# A Binder on the Phenylalanine-Rich Edge of an LppP/LprE Family Lipoprotein

The most distinctive residue of this site is an arginine. It sits on a target strand with phenylalanines on both sides, so a positive charge interrupts a greasy, aromatic surface. The target is an LppP/LprE family lipoprotein from Gordonia, and the binder is a 66-residue minibinder. Every structure and every outcome here is computed; nothing has been measured.

Target sequence: MSRRRTRVLSFLAASAFLTSLAAAPAAAAPPGAQAAGTSVGGACLSVASSEVQRGLRQIGPPLGRNDLHWVLRAKSNDRTPWCPPLMWAAFDTSGGTGSSPVAVLLFRPGKYLGSAGKPTGFVSVTGSTPISVTITYKWLNPGDANANPTGGPVSSTYVGLWDSFFRFGELRPPGK

Starting binder sequence: MSSSFEAAAAIFAEKEDEFRDLMKRNSPEEAVKKVAKIKKEHPGFDMDFESGEDSDLQELFEKLEE

Here is the predicted structure of the unmutated complex.
């Protein structure tokens, strides 16, 4: 028990980063990468795979409610054998609204790495590279209509490093 | 404000090739040292590291962060 799996404890950050690259180097995931835990049918990342299902079990149902489930919104769509070192999948709450929790799970080929923060409302993936994903947050301020958050936007970027990752940037303020 | 965030993004873009190279060489301990060094050199950055299930790398990062 002494060696705990460290949860993402991200607070307060700067947001947005800019990247754009020409020249397509051979920096894609190596051929024959060990993608089996995340791959089904030639997709580098499939929701049906054992590692995505493990990640969903680890975060539990939306709001801790067993009558709710995660529904795929969008994910990395790379094909084997060219799997990038970092992949992501974003999930909505079943039957939810814009304020309902969104989960973003991070993967390398073959393994679930962890959640990009705690699931909250108004979360979106706004950019990615083969080794990173940028997540943008908004939130409701007093008086906002439920579908029209005026808080934010702020962004964080998560960078994959084998079985680990780090984050830099901004998160929503505490209690939002 | 946004200039601090833009500085962080520029630092990451500058280091991205180094991280890709380290991943090719399969040297995760060196990557953790580089992350810790970046955090020390930029104490105003809000940066977190998570080892996933590799507690040895998490422990190394926490030690280097001290």
């Amino acid at each position: 028990m002494s060696r705990r799996r460290t949860r993402v404890l991200s607070f307060l950050a700067a947001s947005a980063f800019l990247t754009s690259l020409a020249a397509a180097p051979a920096a894609a995931a190596p051929p024959g990468a060990q993608a089996a835990g995340t791959s089904v049918g030639g997709a580098c990342l499939s929701v049906a795979s054992s590692e995505v299902q493990r990640g969903l079990r680890q975060i539990g149902p939306p709001l801790g409610r067993n009558d709710l489930h995660w529904v795929l919104r969008a994910k990395s769509n790379d094909r084997t054998p060219w799997c990038p070192p970092l992949m992501w999948a974003a999930f909505d709450t079943s039957g939810g609204t814009g304020s309902s929790p969104v989960a973003v799970l991070l993967f390398r080929p073959g393994k679930y790495l962890g959640s990009a923060g705690k699931p909250t409302g108004f979360v979106s993936v706004t950019g990615s590279t083969p080794i990173s994903v940028t997540i943008t947050y908004k939130w409701l301020n007093p008086g906002d209509a439920n579908a029209n958050p005026t808080g934010g936007p702020v962004s964080s970027t998560y960078v994959g490093l084998w079985d680990s990752f780090f984050r830099f940037g901004e998160l929503r303020p505490p209690g939002k | 404000m946004s200039s601090s965030f833009e500085a962080a993004a520029a630092i990451f873009a500058e280091k991205e090739d180094e991280f890709r190279d380290l991943m090719k060489r399969n040297s995760p301990e060196e990557a953790v040292k580089k992350v810790a060094k970046i955090k020390k050199e930029h104490p105003g950055f809000d940066m977190d590291f998570e080892s996933g299930e590799d507690s040895d790398l998490q422990e190394l990062f926490e030690k280097l962060e001290e």

The arginine is the target's Arg167, with Phe165, Phe166 and Phe168 around it. Nearby lie Trp162, Ile131 and a basic pair, Arg54 and Lys111. The binder covers them with its first two helices and the loop that follows. Each design below is compared with the parent, the best design so far.

## The start of helix 1 and the strand-pairing loop

What happens when the parent takes two mutations, Phe5 to Met in helix 1 and Glu50 to Phe in the loop? The modelled interface stays about the same, and the parent is kept. Phe5 rests against the target's Ser155 and Gly169, while Met5 keeps only Ser155. At position 50, both residues pair backbone to backbone with the target's Phe165 and lie against it. That largely preserved contact may be why so little changes.

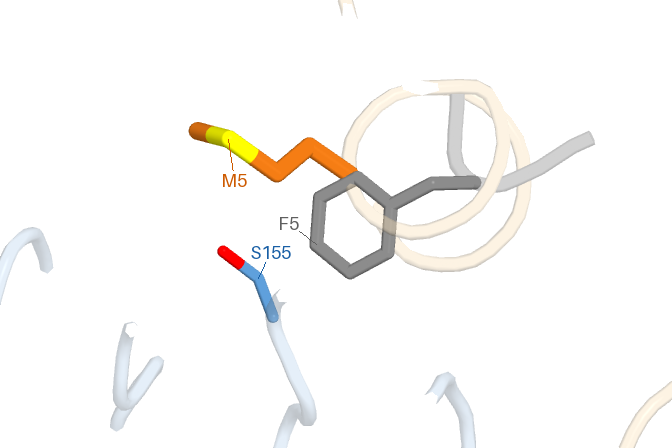
Close-up of Phe5 to Met, with the old side chain gray, the new one orange and the target's Ser155 blue; the old binder is laid onto the new pose. In every panel, a dashed line is a polar contact in that particular model; the text counts only contacts that most of the models share.

Would Asp46 to Asn, in the same loop, help or hurt? The modelled interface improves, and this design becomes the parent. Asp46 forms a salt bridge with the target's Arg167 and a backbone pairing with Gly169. Asn46 gives up the charge, but its backbone bonds to Arg167 and its side chain to the backbone of Gly169. The binder's Phe45 also gains a backbone pairing with Gly169. A neutral, hydrogen-bonding side chain probably suits this exposed strand backbone.

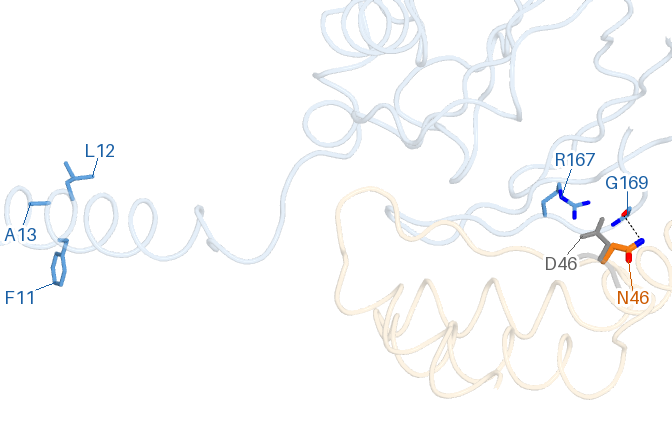
Close-up of Asp46 to Asn beside the target's Arg167 and Gly169.

Now combine Glu50 to Asp with Ser51 to Lys: does the loop tolerate both? The modelled interface deteriorates, and the parent stays. Asp50 keeps Glu50's backbone pairing and its contact with the target's Phe165. Lys51 even gains a backbone hydrogen bond to Ser164, which Ser51 only grazes. Elsewhere, the binder's Phe12 loses Phe166 while Glu16 gains Thr129. These contacts do not clearly explain the drop, and the two mutations cannot be separated.

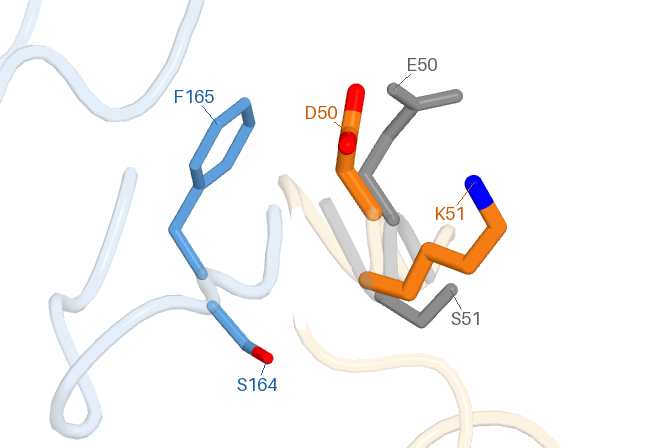
Close-up of Glu50 to Asp and Ser51 to Lys near the target's Ser164 and Phe165.

## Helix 1, the turn and helix 2

Ala9 sits in helix 1, just grazing the target. What does Ala9 to His do? The modelled interface deteriorates sharply, so the parent stays. Ala9 lies at the margin of the target's Phe168; with His9, the prediction no longer settles on a reliable placement. A larger, polar ring is probably hard to fit where a methyl group sat.

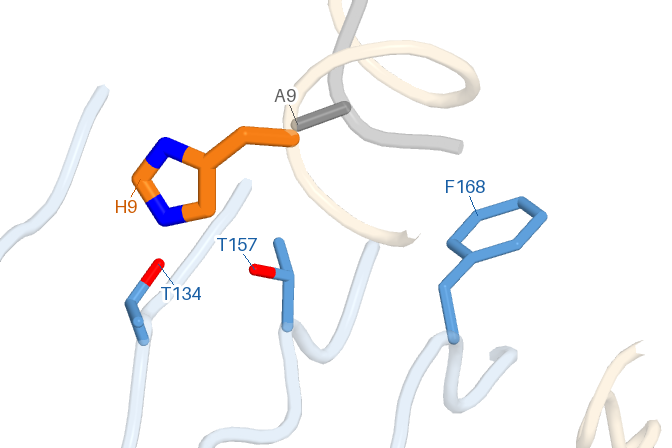
Close-up of Ala9 to His near the target's Thr134, Thr157 and Phe168.

Does the turn between the helices accept Ser27 to His any better? No: the modelled interface again deteriorates sharply, and the parent is unchanged. Ser27 only skims the target's Trp162, and His27 has no dependable placement. The added bulk may be the difficulty, though so slight an original contact explains little.

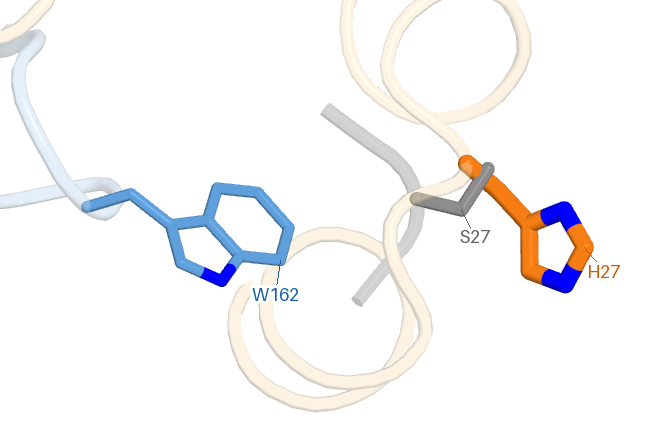
Close-up of Ser27 to His by the target's Trp162, with the variant laid onto the earlier design's pose.

What if Met23 to Ile in helix 1 is joined by Ala31 to Glu in helix 2? The modelled interface falls steeply, and the parent remains. Met23 lies against the target's Pro85, Ile131, Leu161 and Trp162, and Ala31 against the last two. Neither replacement is placed with confidence. A charge at position 31 probably fits this greasy patch poorly, but the pair leaves each mutation's share unknown.

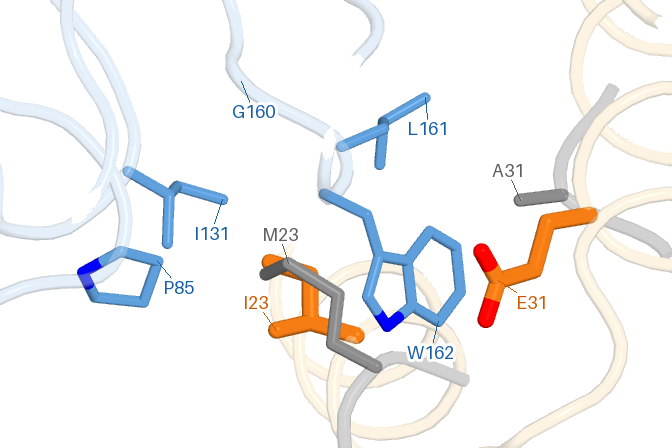
Close-up of Met23 to Ile and Ala31 to Glu around the target's Pro85, Ile131, Leu161 and Trp162, with the variant laid onto the earlier design's pose.

## The loop and its acidic residue

Can the binder give up an aromatic ring through Phe45 to Val, made together with Ser3 to Gly? The modelled interface deteriorates, and the parent stays. Position 3 has no steady target contact before or after. Phe45 pairs through its backbone with the target's Gly169; Val45 merely grazes Phe168, while the binder's Asn46 takes up a backbone pairing with Gly169. Phe12 also loses Phe166. The smaller, non-aromatic side chain may matter, but the mutations come as a pair.

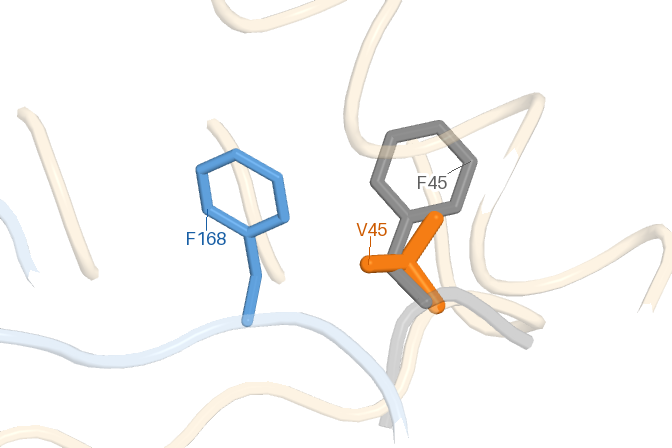
Close-up of Phe45 to Val near the target's Phe168, with the old binder laid onto the new pose.

Glu53 sits farther along the loop. How does Glu53 to Leu fare? The modelled interface worsens greatly, and the parent is kept. Glu53 forms salt bridges with the target's Arg54 and Lys111, whereas Leu53 has no trustworthy placement. Leucine cannot answer those positive charges, which is a likely reason for the loss.

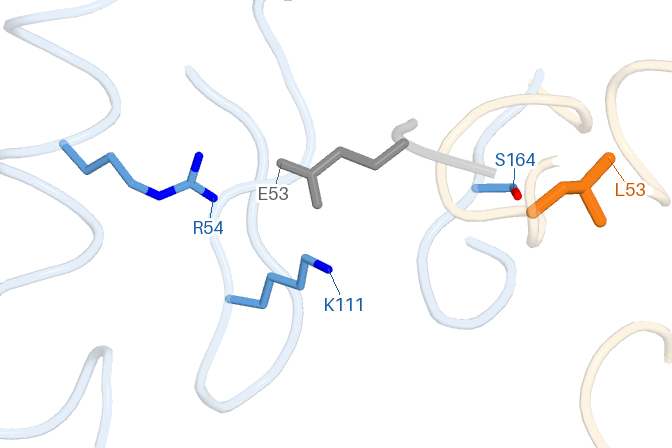
Close-up of Glu53 to Leu near the target's Arg54, Lys111 and Ser164, with the variant laid onto the earlier design's pose.

What follows from Val35 to Leu in helix 2 and Met47 to Ala in the loop, made together? The modelled interface improves by a large margin, and this design is the new parent. Leu35 keeps Val35's contact with the target's Phe166. Ala47 keeps Met47's contact with Phe168 but not the one with Phe166. The binder's Phe45 now reaches both phenylalanines, while Phe19 loses Leu161. The smaller Ala47 may leave room for Phe45, though neither mutation can claim the gain alone.

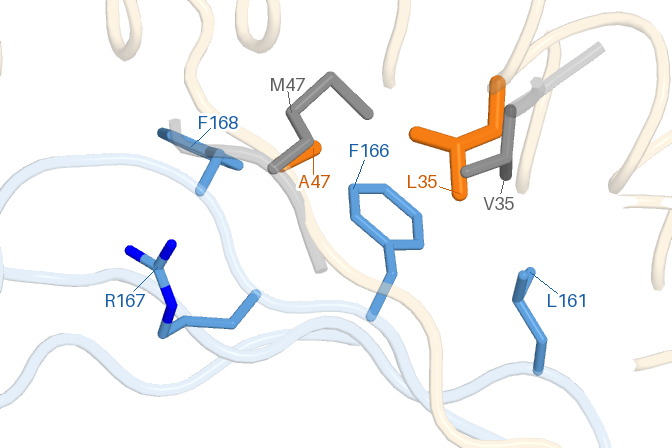
Close-up of Val35 to Leu and Met47 to Ala around the target's Leu161, Phe166, Arg167 and Phe168.

In this new parent, is Glu53 to Ala gentler than leucine was? The modelled interface still deteriorates sharply, and the parent stays. Glu53 here only grazes the target's Lys111. Ala53 touches Lys111, Leu113 and Asp163 and pairs with Leu113 through its backbone, but the whole pose shifts. The binder's Phe5 loses Ser155 and Ser156, and Ala8 loses Phe168. Losing the negative charge beside a basic patch is a plausible cause, and local contacts gained do not make up for it.

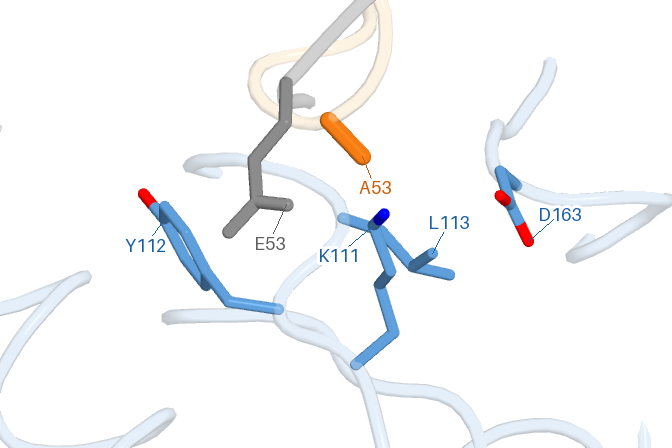
Close-up of Glu53 to Ala near the target's Lys111, Leu113 and Asp163, with the old binder laid onto the new pose.

## The buried face of helix 1

Phe12 lies against the target's Ile131, Val159, Phe166 and Phe168. What do Phe12 to Met and Leu35 to Gln do together? The modelled interface deteriorates severely, leaving the parent in place. Neither new side chain is placed reliably. Polar Gln35 probably suits the target's Phe166 less well than Leu35, and Met12 lacks an aromatic ring, but their effects are entangled.

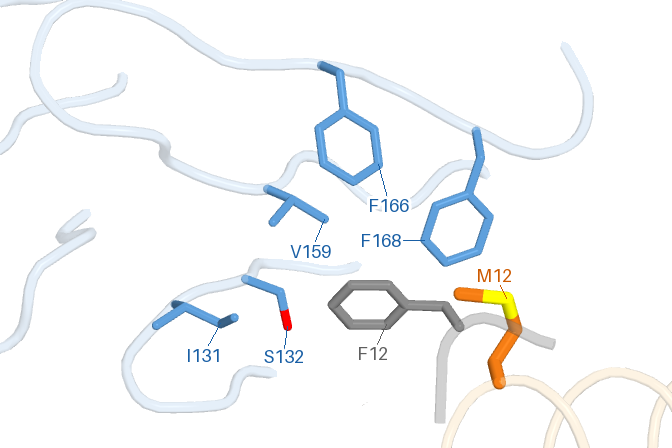
Close-up of Phe12 to Met among the target's Ile131, Val159, Phe166 and Phe168, with the variant laid onto the earlier design's pose.

So what does position 12 show by itself, with Phe12 to Ile? The modelled interface again falls far, and the parent stays. Ile12 only skims the target's Ser132, and the pose shifts. The binder's Phe19 moves from Phe166 to Ile131, while Phe5 loses Ser156 and Phe45 loses Phe166. Isoleucine is smaller and has no ring, so it probably cannot fill Phe12's place.

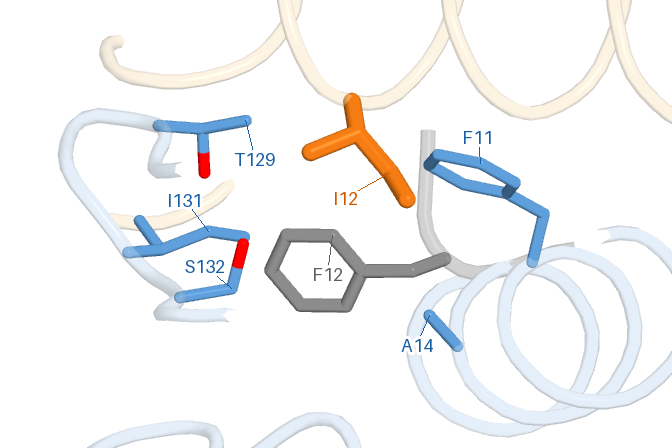
Close-up of Phe12 to Ile near the target's Ile131 and Ser132, with the old binder laid onto the new pose.

One turn along, how much can Glu16 to Asp matter when the charge is kept? A great deal: the modelled interface deteriorates sharply, and the parent remains. Glu16 lies against the target's Ile131, which Asp16 only grazes. The binder's Asn46 also loses its backbone bond to Arg167. Aspartate's shorter side chain is the likeliest reason.

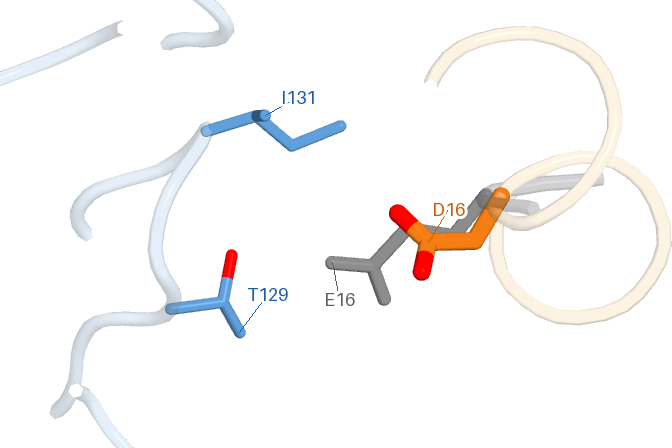
Close-up of Glu16 to Asp by the target's Thr129 and Ile131.

## Opposite the arginine, and back along the helix

Asp48 forms a salt bridge with the target's Arg167. What does Asp48 to Lys do? The modelled interface improves, and this design becomes the parent. Lys48 keeps the backbone pairing with Arg167 but loses the salt bridge. The binder's Glu50 now lies against Arg167, Ala47 reaches Phe166 and Phe49 reaches Leu161, while Phe12 and Phe19 lose Phe166. Charge alone would suggest the opposite result, and the contacts do not settle why.

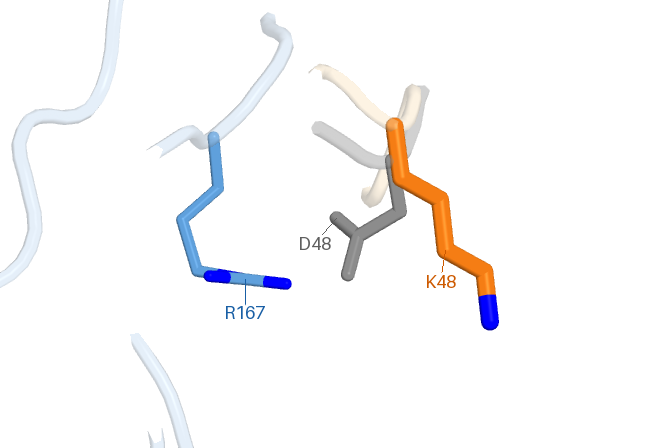
Close-up of Asp48 to Lys at the target's Arg167.

Does this parent accept Phe12 to Ile when Met23 to Asp comes too? The modelled interface collapses, and the parent stays. Met23 lies against the target's Pro85, Ile131, Leu161 and Trp162. Neither new residue has a reliable placement. A charged Asp23 is probably a poor match for that greasy pocket, though Ile12 may contribute as well.

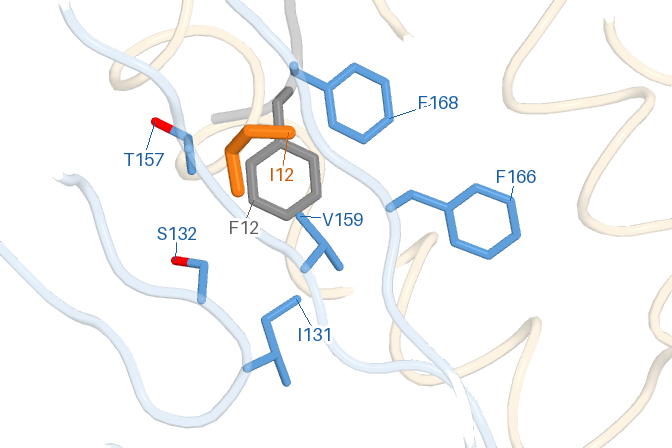
Close-up of Phe12 to Ile among the target's Ile131, Val159 and Phe168.

How much rides on Phe19, tested by Phe19 to Leu? The modelled interface deteriorates, though less drastically, and the parent is kept. Phe19 skims the target's Ile131 and Leu161; Leu19 skims only Ile131. Leucine's smaller, non-aromatic side chain may cover less, even though the binder's Glu53 gains a salt bridge with Lys111.

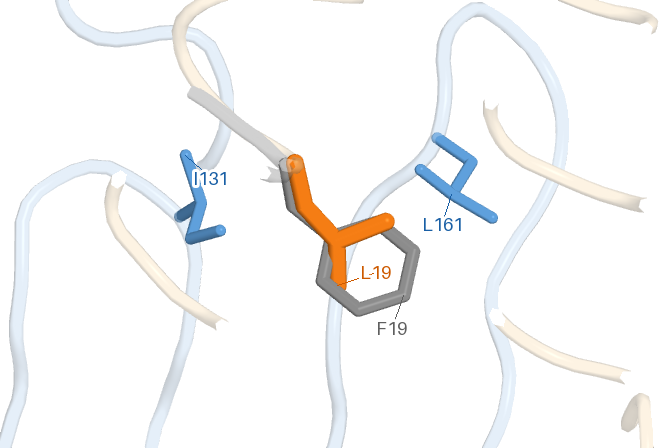
Close-up of Phe19 to Leu near the target's Ile131 and Leu161.

Does Glu53 to Ala turn out differently in this parent? It does not: the modelled interface deteriorates sharply, and the parent stays. Glu53's salt bridge with the target's Arg54 disappears, and Ala53 just grazes Asp163. Ala9 gains Thr134 and a backbone bond to Thr157, but Phe5 loses Thr134 and Ser156, and Phe12 loses Ile131. The missing negative charge is again the likely reason.

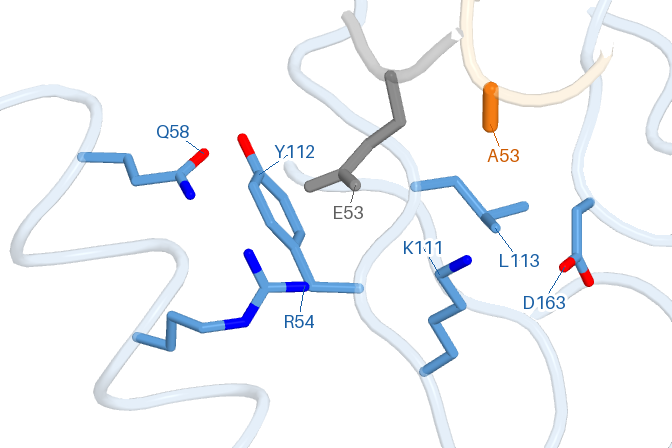
Close-up of Glu53 to Ala near the target's Arg54, Lys111 and Asp163.

Could Ala8 to Ile strengthen the grip on the target's Phe168? The modelled interface instead deteriorates sharply, and the parent is unchanged. Ile8 still touches Phe168, but the binder's Phe12 loses Ile131 and Glu16 loses its hydrogen bond and contact with Thr129. The bulkier side chain may disturb how the rest of the helix sits.

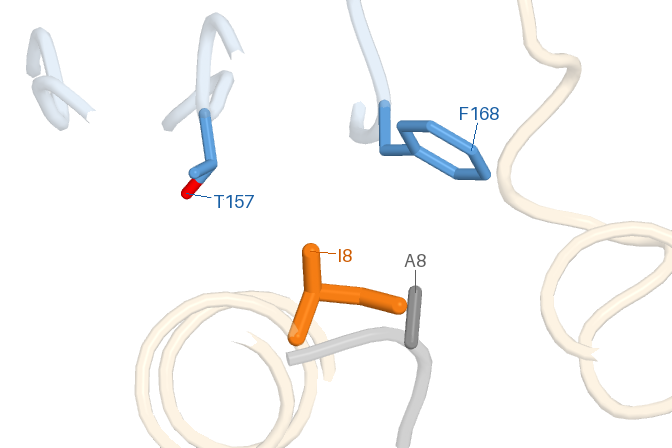
Close-up of Ala8 to Ile near the target's Thr157 and Phe168.

## What this target wants from a binder

The best design is the parent carrying Asp46 to Asn, Val35 to Leu, Met47 to Ala and Asp48 to Lys, and its modelled interface is far better than that of the start.

Final binder sequence: MSSSFEAAAAIFAEKEDEFRDLMKRNSPEEAVKKLAKIKKEHPGFNAKFESGEDSDLQELFEKLEE

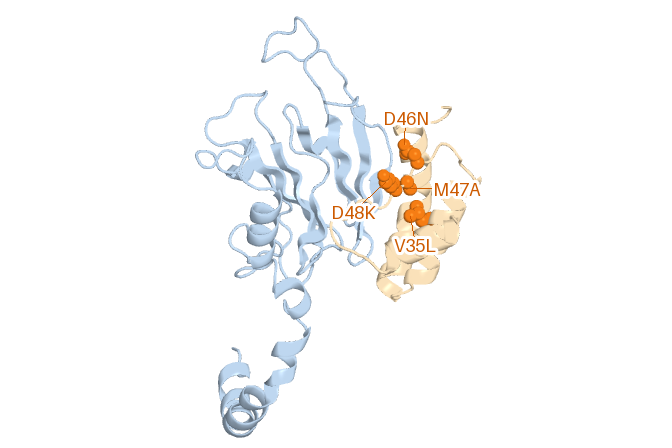
The whole final complex, with the target pale blue, the binder pale orange and the side chains that differ from the start shown as orange spheres.

On helix 1, the predictions favor phenylalanine at position 12 against the target's Ile131, Val159 and Phe168, and phenylalanine over leucine at 19. They favor glutamate at 16, where even aspartate falls short, and small alanines at 8 and 9. Serine at 27 is likewise preferred to histidine.

In the loop, they favor glutamate at 53, facing the basic Arg54 and Lys111; leucine and alanine both fail there in the model. Asparagine at 46 and lysine at 48 do better than aspartate, so pairing with the strand's backbone seems to count for more than adding acids around Arg167.

Other lessons are less certain because mutations came together. Leucine at 35 with alanine at 47 is favored as a pair. Methionine at 23, alanine at 31 and phenylalanine at 45 look worth keeping, but none was tested alone. What the predictions advise against is bulk where the helix sits close, lost aromatic rings at 12 and 19, and lost negative charge at 53.